Point mutations in a helical minibinder directed at a cupin

The target is a cupin, a member of a protein superfamily built around a small β-barrel. The site addressed here combines strands with neighbouring loops and presents both aromatic and polar side chains.

Target sequence: MRRASLDFEGFFDVRQTTDDAQAAQMTLSPGQSTGGPDNLHADSDQWLYVTSGSGRATVDGEDVRFAAGDLLVIEAGETHEIENDGDEPLETLNLYVPPIY

Starting sequence of the 86-residue binder: SKSESAFKTAKKNAENAAKSMPPKDRKALKAGFEKGKALFIEELKADPAKEKKLPKELVKTFKKVAASLPKKLAKTLVDTVIMAIV

Modelled complex:
């Protein structure tokens, strides 16, 4: 068994990696975004849980809004961009299945 | 290409981060980005299989370049790449 706490310090940090999955914390300040119209992970799904804040995801060109408590799955091959268009930090837990980083 | 798109986005991220920096730091960040891009292109030529693991390999290469920078600039440089690919 391995334990890690998510402190959401810094932009992106890998916290746990197993053979099958990888967990990373990610924090976006107001106005920050990640990814883009061409960004995708060819071989991994990305599970994104919002622990605090809100934002917008553009997945394969379709916008969806999310807030704390929401869970997204961005499937392998889907393009994605995540934006904090609010005024509070957006804190997320990201699982990559299988690991990427 | 996928790497060209990532570099375009990462360059924009670096320019935005540099807006709040002294001119010397802006120059160092820009030079670090161009060095990381050039190094990755060389590494990809020597080992084309790196393209299959593009996000991991980009982060690894830019960490090598960042190691010669002051800690704050090093972190900013690496973050500009990660922001483009996560």

All structures and mutational effects described here come from computation, and none has been measured in the laboratory.

In the starting model, binder helix 5 lays Asp79, Ile82 and Met83 against target Phe11 and leads into the C-terminal Val86. Binder helix 4 meets target Ile100 and Tyr101, while Ser5 in helix 1 hydrogen-bonds to target Asp38. Each step makes one mutation in the baseline, meaning the best design so far, and is compared with it.

K56L, in binder helix 4, leaves predicted affinity essentially unchanged. Lysine and leucine both rest against target Tyr101, which suggests that either aliphatic chain serves and that the charge adds little. The starting design remains the baseline.

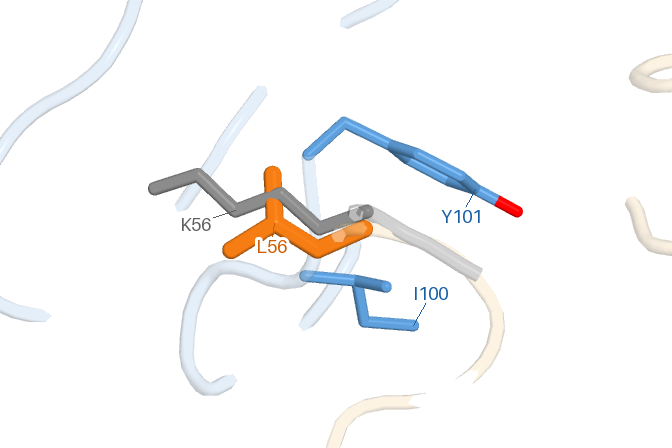
K56L beside target Ile100 and Tyr101, with the old side chain in gray, the new one in orange and target residues in blue. In every panel, a dashed line is a polar contact in that particular model; the text follows the consensus of the predictions, so the two can differ.

With V86N, at the binder's C-terminus, predicted affinity rises sharply. Valine contacts target Phe12, Thr34 and Tyr101, and its backbone hydrogen-bonds to His80. Asparagine keeps the Phe12 and His80 interactions, adds a backbone bond to target Asn39, and hydrogen-bonds through its side chain to Tyr96 and Tyr101. The amide probably suits this aromatic pocket because it satisfies the tyrosine hydroxyls, as valine cannot. Elsewhere, binder Val59 now meets target Tyr101, and binder Lys75 bonds to the target Phe12 backbone and pairs with Asp13. Binder Ser5 and Ile85 lose their bonds to target Asp38 and Tyr101, respectively. V86N enters the baseline.

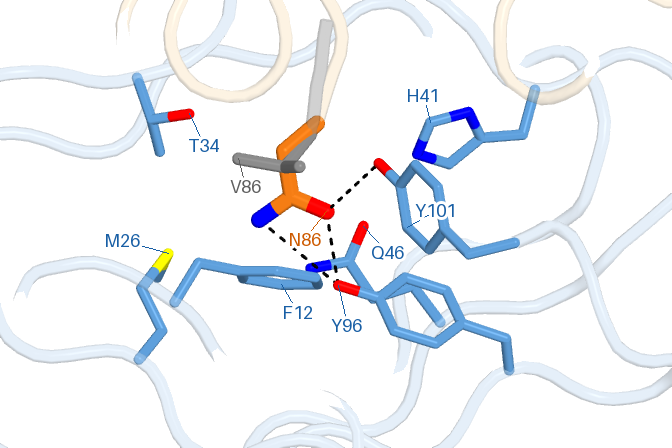
V86N among target Phe12, Thr34, Tyr96, Tyr101 and neighbouring residues.

T80N, in helix 5, is predicted to be tolerated, with no clear gain. Neither threonine nor asparagine makes lasting contact with the target, consistent with the neutral result. The mutation is not retained.

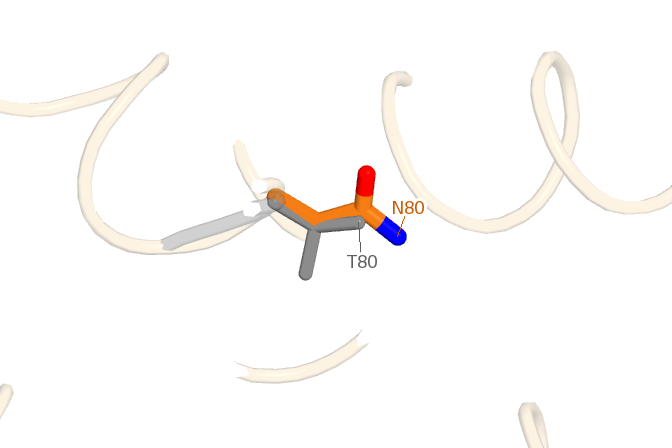
T80N, with no target residue near enough to be drawn.

The modelled interaction gets weaker with I85N, at the end of helix 5. Isoleucine hydrogen-bonds through its backbone to target Asn39, whereas asparagine only grazes Asn39, His41 and Tyr101. Asparagine is a poorer helix former and may hold the backbone less well in the bonding position. The baseline keeps Ile85.

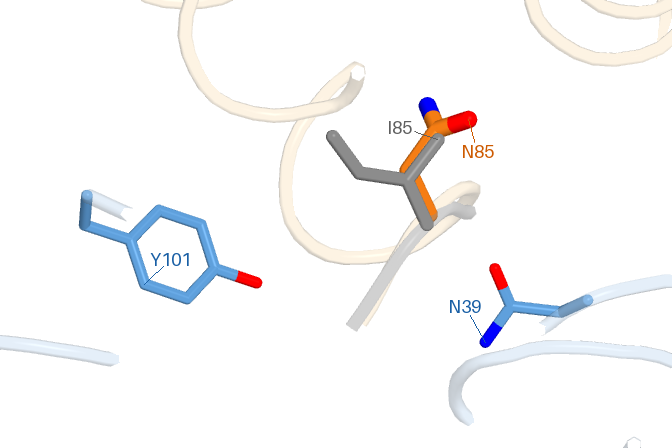
I85N near target Asn39 and Tyr101.

I85Y, at the same position, is expected to reduce affinity. Tyrosine leans on target Asn39, and its backbone bonds to His41 and His80 instead. Binder Pro55 gains contact with target His41, and binder Asn86 with target Met26. Target Asn39 acquires a backbone bond from binder Ala84 but loses the one from Asn86. The large ring seems to rearrange the terminus unfavorably despite the new contacts, and it is set aside.

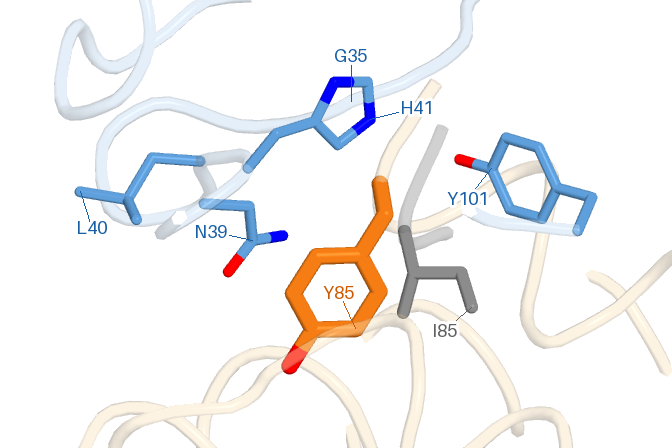
I85Y with target Gly35, Asn39, Leu40, His41 and Tyr101.

For I82M, in helix 5, the predicted effect is negative. Like isoleucine, methionine lies against target Phe11 and Phe12, and it also reaches Tyr101. However, binder Val59 leaves that tyrosine, and binder Lys75 loses its links to target Phe12 and Asp13. The compact, branched isoleucine probably lets its neighbours seat better, and it stays.

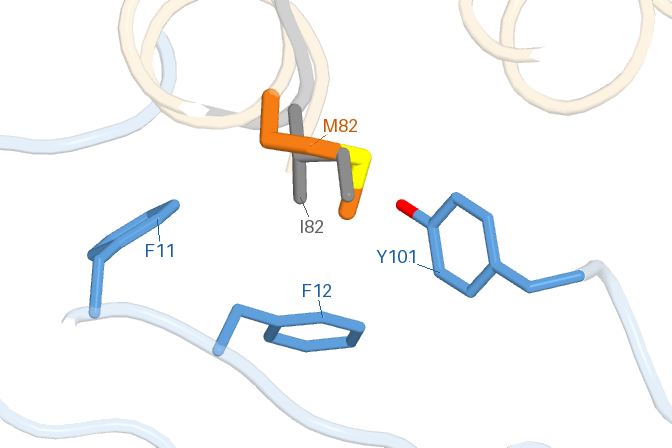
I82M next to target Phe11, Phe12 and Tyr101.

A84Q, also in helix 5, is predicted to be damaging. Both residues make only marginal contact with target Gly35 and Asn39, so their own contacts do not explain the result. The cost may be indirect, since the binder Asn86 backbone no longer bonds to target Asn39. Alanine is kept.

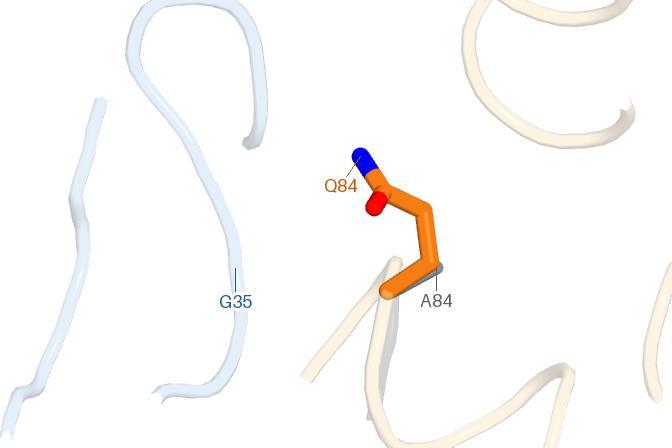
A84Q beside target Gly35.

Predicted affinity falls steeply with N86M. Asparagine ties the binder's terminus to target Asn39, His80, Tyr96 and Tyr101, but the methionine variant cannot be placed reliably on the target, so its contacts are unknown. Loss of the hydrogen-bonding amide is a plausible cause. The baseline is unchanged.

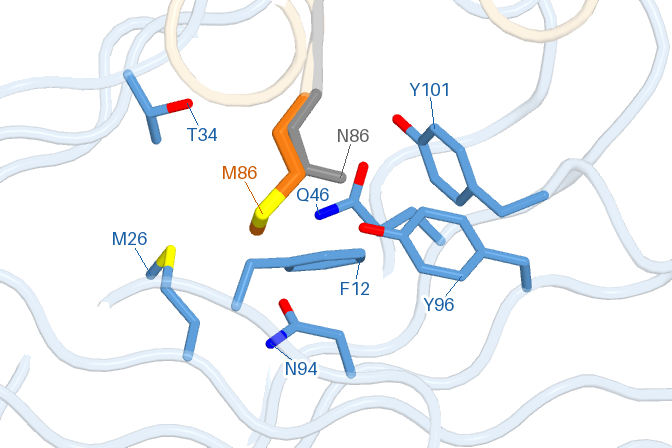
N86M with target residues including Phe12, Met26, Tyr96 and Tyr101.

N86Y makes the modelled interaction weaker. The ring contacts target Phe12, Met26, Thr34 and the target's own Ile82, and the side chain hydrogen-bonds to target Gln46 and Asn94. Binder Lys56 and Ile85 also gain interactions at the target's C-terminal end. Yet the bonds from position 86 to target Asn39, Tyr96 and Tyr101 disappear, suggesting that filling the pocket does not make up for these polar partners. Asn86 is retained.

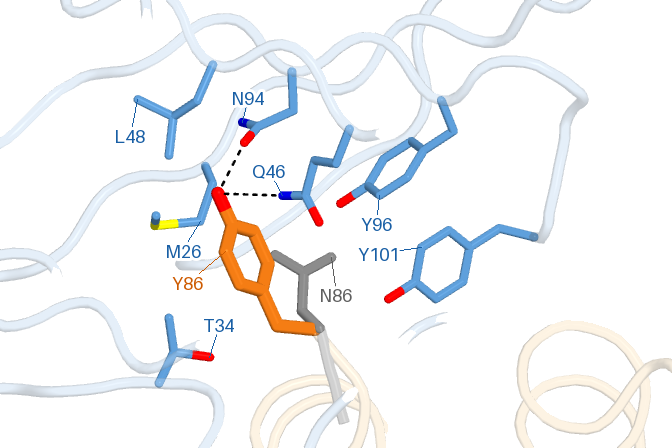
N86Y with target residues including Met26, Gln46, Asn94 and Tyr96.

The next step, M83T in helix 5, has a negative predicted effect. Methionine covers target Phe11 and Thr34 while its backbone bonds to Thr34 and Gly35. Threonine preserves only the Thr34 bond and touches target Met26 instead. Binder Thr9, Lys12 and Asn13 form new bonds to target Gly35, Ser33 and Gln32, but binder Val59, Ile82 and Asn86 lose their hold on target Tyr101, Phe11 and Asn39, respectively. The shorter side chain appears to let the binder shift, and it is not adopted.

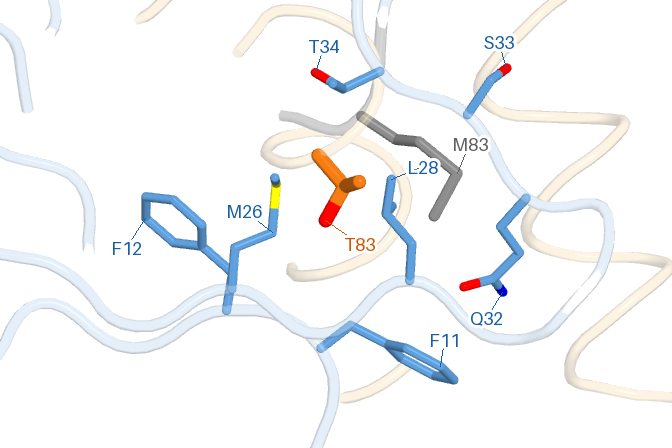
M83T among target Phe11, Phe12, Met26, Thr34 and nearby residues.

N86Q, which lengthens the terminal side chain by a methylene group, is expected to reduce affinity. Glutamine still bonds to target Tyr96 and adds contact with Met26, but it misses Tyr101, and its backbone bonds to His41 in place of Asn39. The reach of the amide apparently matters as well as its chemistry. Asparagine remains.

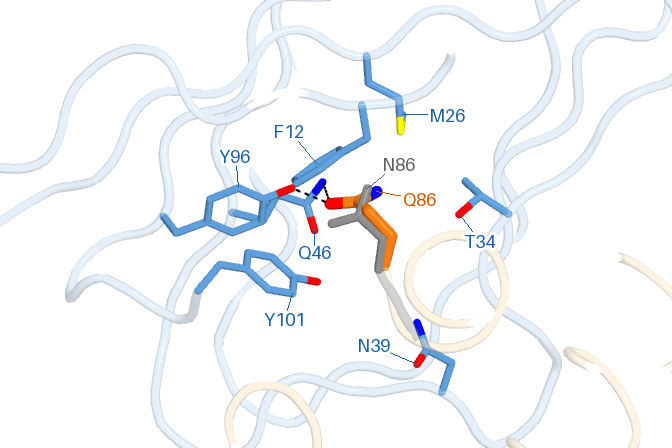
N86Q with target residues including Met26, Asn39, Tyr96 and Tyr101.

K2Q, near the start of helix 1, is predicted to be advantageous. Lysine merely brushes target Leu40, whereas glutamine hydrogen-bonds to its backbone, and the bond from binder Ser5 to target Asp38 returns. An amide is a natural partner for exposed peptide groups and probably helps secure helix 1 against this loop. K2Q joins V86N in the baseline.

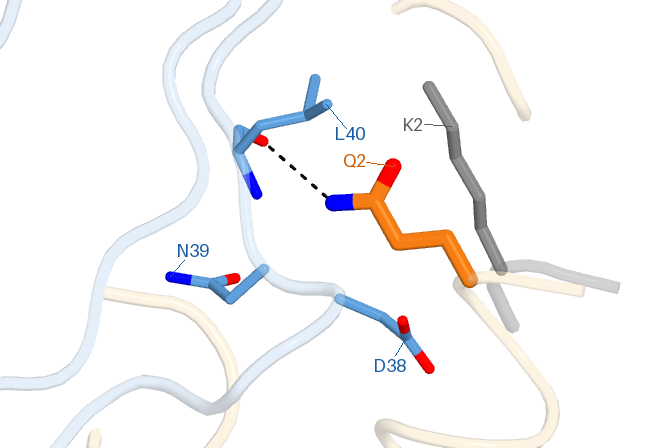
K2Q beside target Asp38, Asn39 and Leu40.

The predicted effect of E43K, a charge reversal in binder helix 2, is neutral. Neither side chain engages the target in a sustained way, which is probably why the charge matters little. The binder keeps its glutamate.

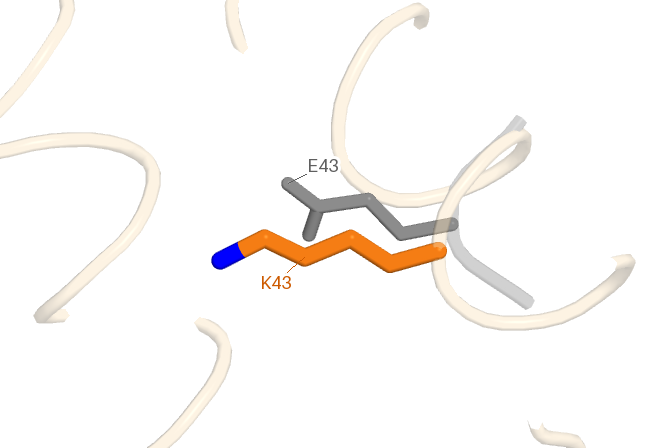
E43K, with no target residue within drawing range.

With P55E, in helix 4, the modelled interaction gets stronger. Glutamate preserves the contacts of proline with target Ile100 and Tyr101, and it also lies against His41 and hydrogen-bonds to it. Its methylene groups can plausibly stand in for the proline ring while the carboxylate accepts a bond from the imidazole. P55E is carried forward with K2Q and V86N.

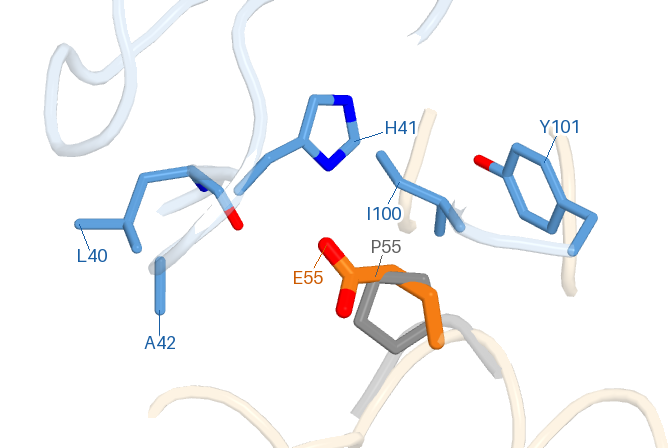
P55E with target Leu40, His41, Ala42, Ile100 and Tyr101.

Predicted affinity holds about level with Q2R. Arginine maintains the hydrogen bond to the target Leu40 backbone and also rests on that residue. Binder Lys56 gains contact with target Tyr101, while the salt bridge between binder Lys75 and target Asp13 is lost. Reaching the loop backbone seems to matter more than charge at this position. Gln2 stays in the baseline.

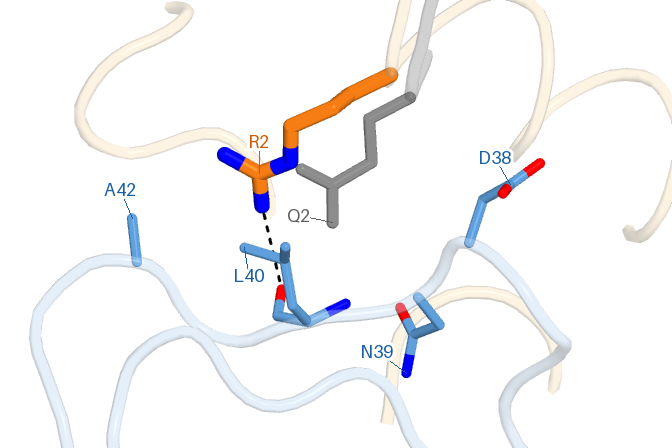
Q2R near target Asp38, Asn39, Leu40 and Ala42.

E55F is predicted to be severely damaging. Phenylalanine still contacts target Ile100 and Tyr101 but no longer engages His41. Binder Gln2 picks up contact with target Asn39, while binder Val59 parts from target Tyr101 and binder Ile85 loses its backbone bond to Asn39. Since proline also lacks the His41 bond at a smaller cost, the bulky ring probably disturbs the surrounding fit as well. Glu55 is kept.

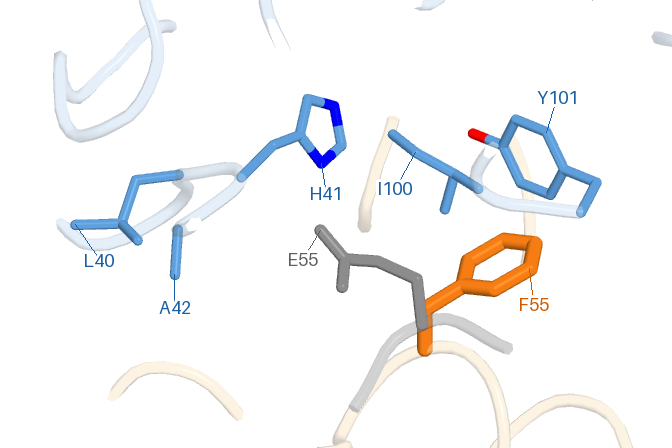
E55F with target Leu40, His41, Ala42, Ile100 and Tyr101.

The best design overall is K2Q/P55E/V86N. Its predicted affinity is far above that of the starting design, and its interface is modelled with confidence.

Final binder sequence: SQSESAFKTAKKNAENAAKSMPPKDRKALKAGFEKGKALFIEELKADPAKEKKLEKELVKTFKKVAASLPKKLAKTLVDTVIMAIN

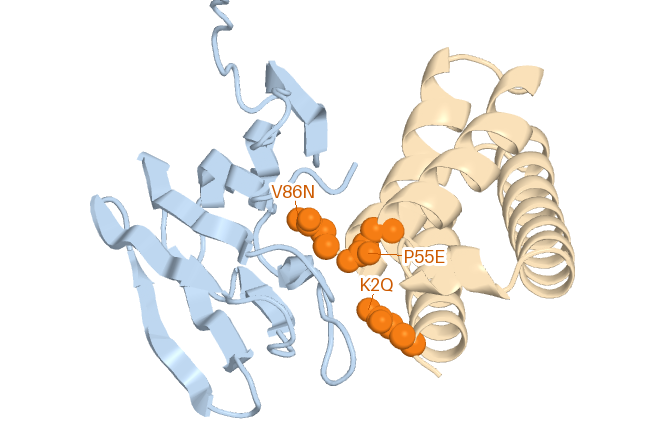
The whole final complex, with the target in pale blue, the binder in pale orange and the side chains changed by K2Q/P55E/V86N as orange spheres.

The predictions favor, above all, a short amide at binder position 86, where asparagine bonds to target Tyr96 and Tyr101 and its backbone engages Asn39, His41 and His80. Beside it they favor hydrophobic cover for target Phe11 and Phe12, supplied by binder Ile82 and Met83, with a small Ala84 and an aliphatic Ile85 apparently keeping the terminus in place. Around this core, they favor glutamate at binder position 55 to reach target His41, and glutamine or arginine at position 2 to bond to the target Leu40 backbone. Binder Ser5, Val59, Lys75 and Asp79 add contacts whose value is not tested by mutation, and the substitutions tried at binder positions 43, 56 and 80 make little difference.

The models argue against nonpolar or longer side chains at binder position 86, aromatic rings at 55 or 85, and the replacements tried across 82 to 85. Added contact alone is a poor guide at this site, because several mutations that make new contacts also displace existing hydrogen bonds and lower predicted affinity.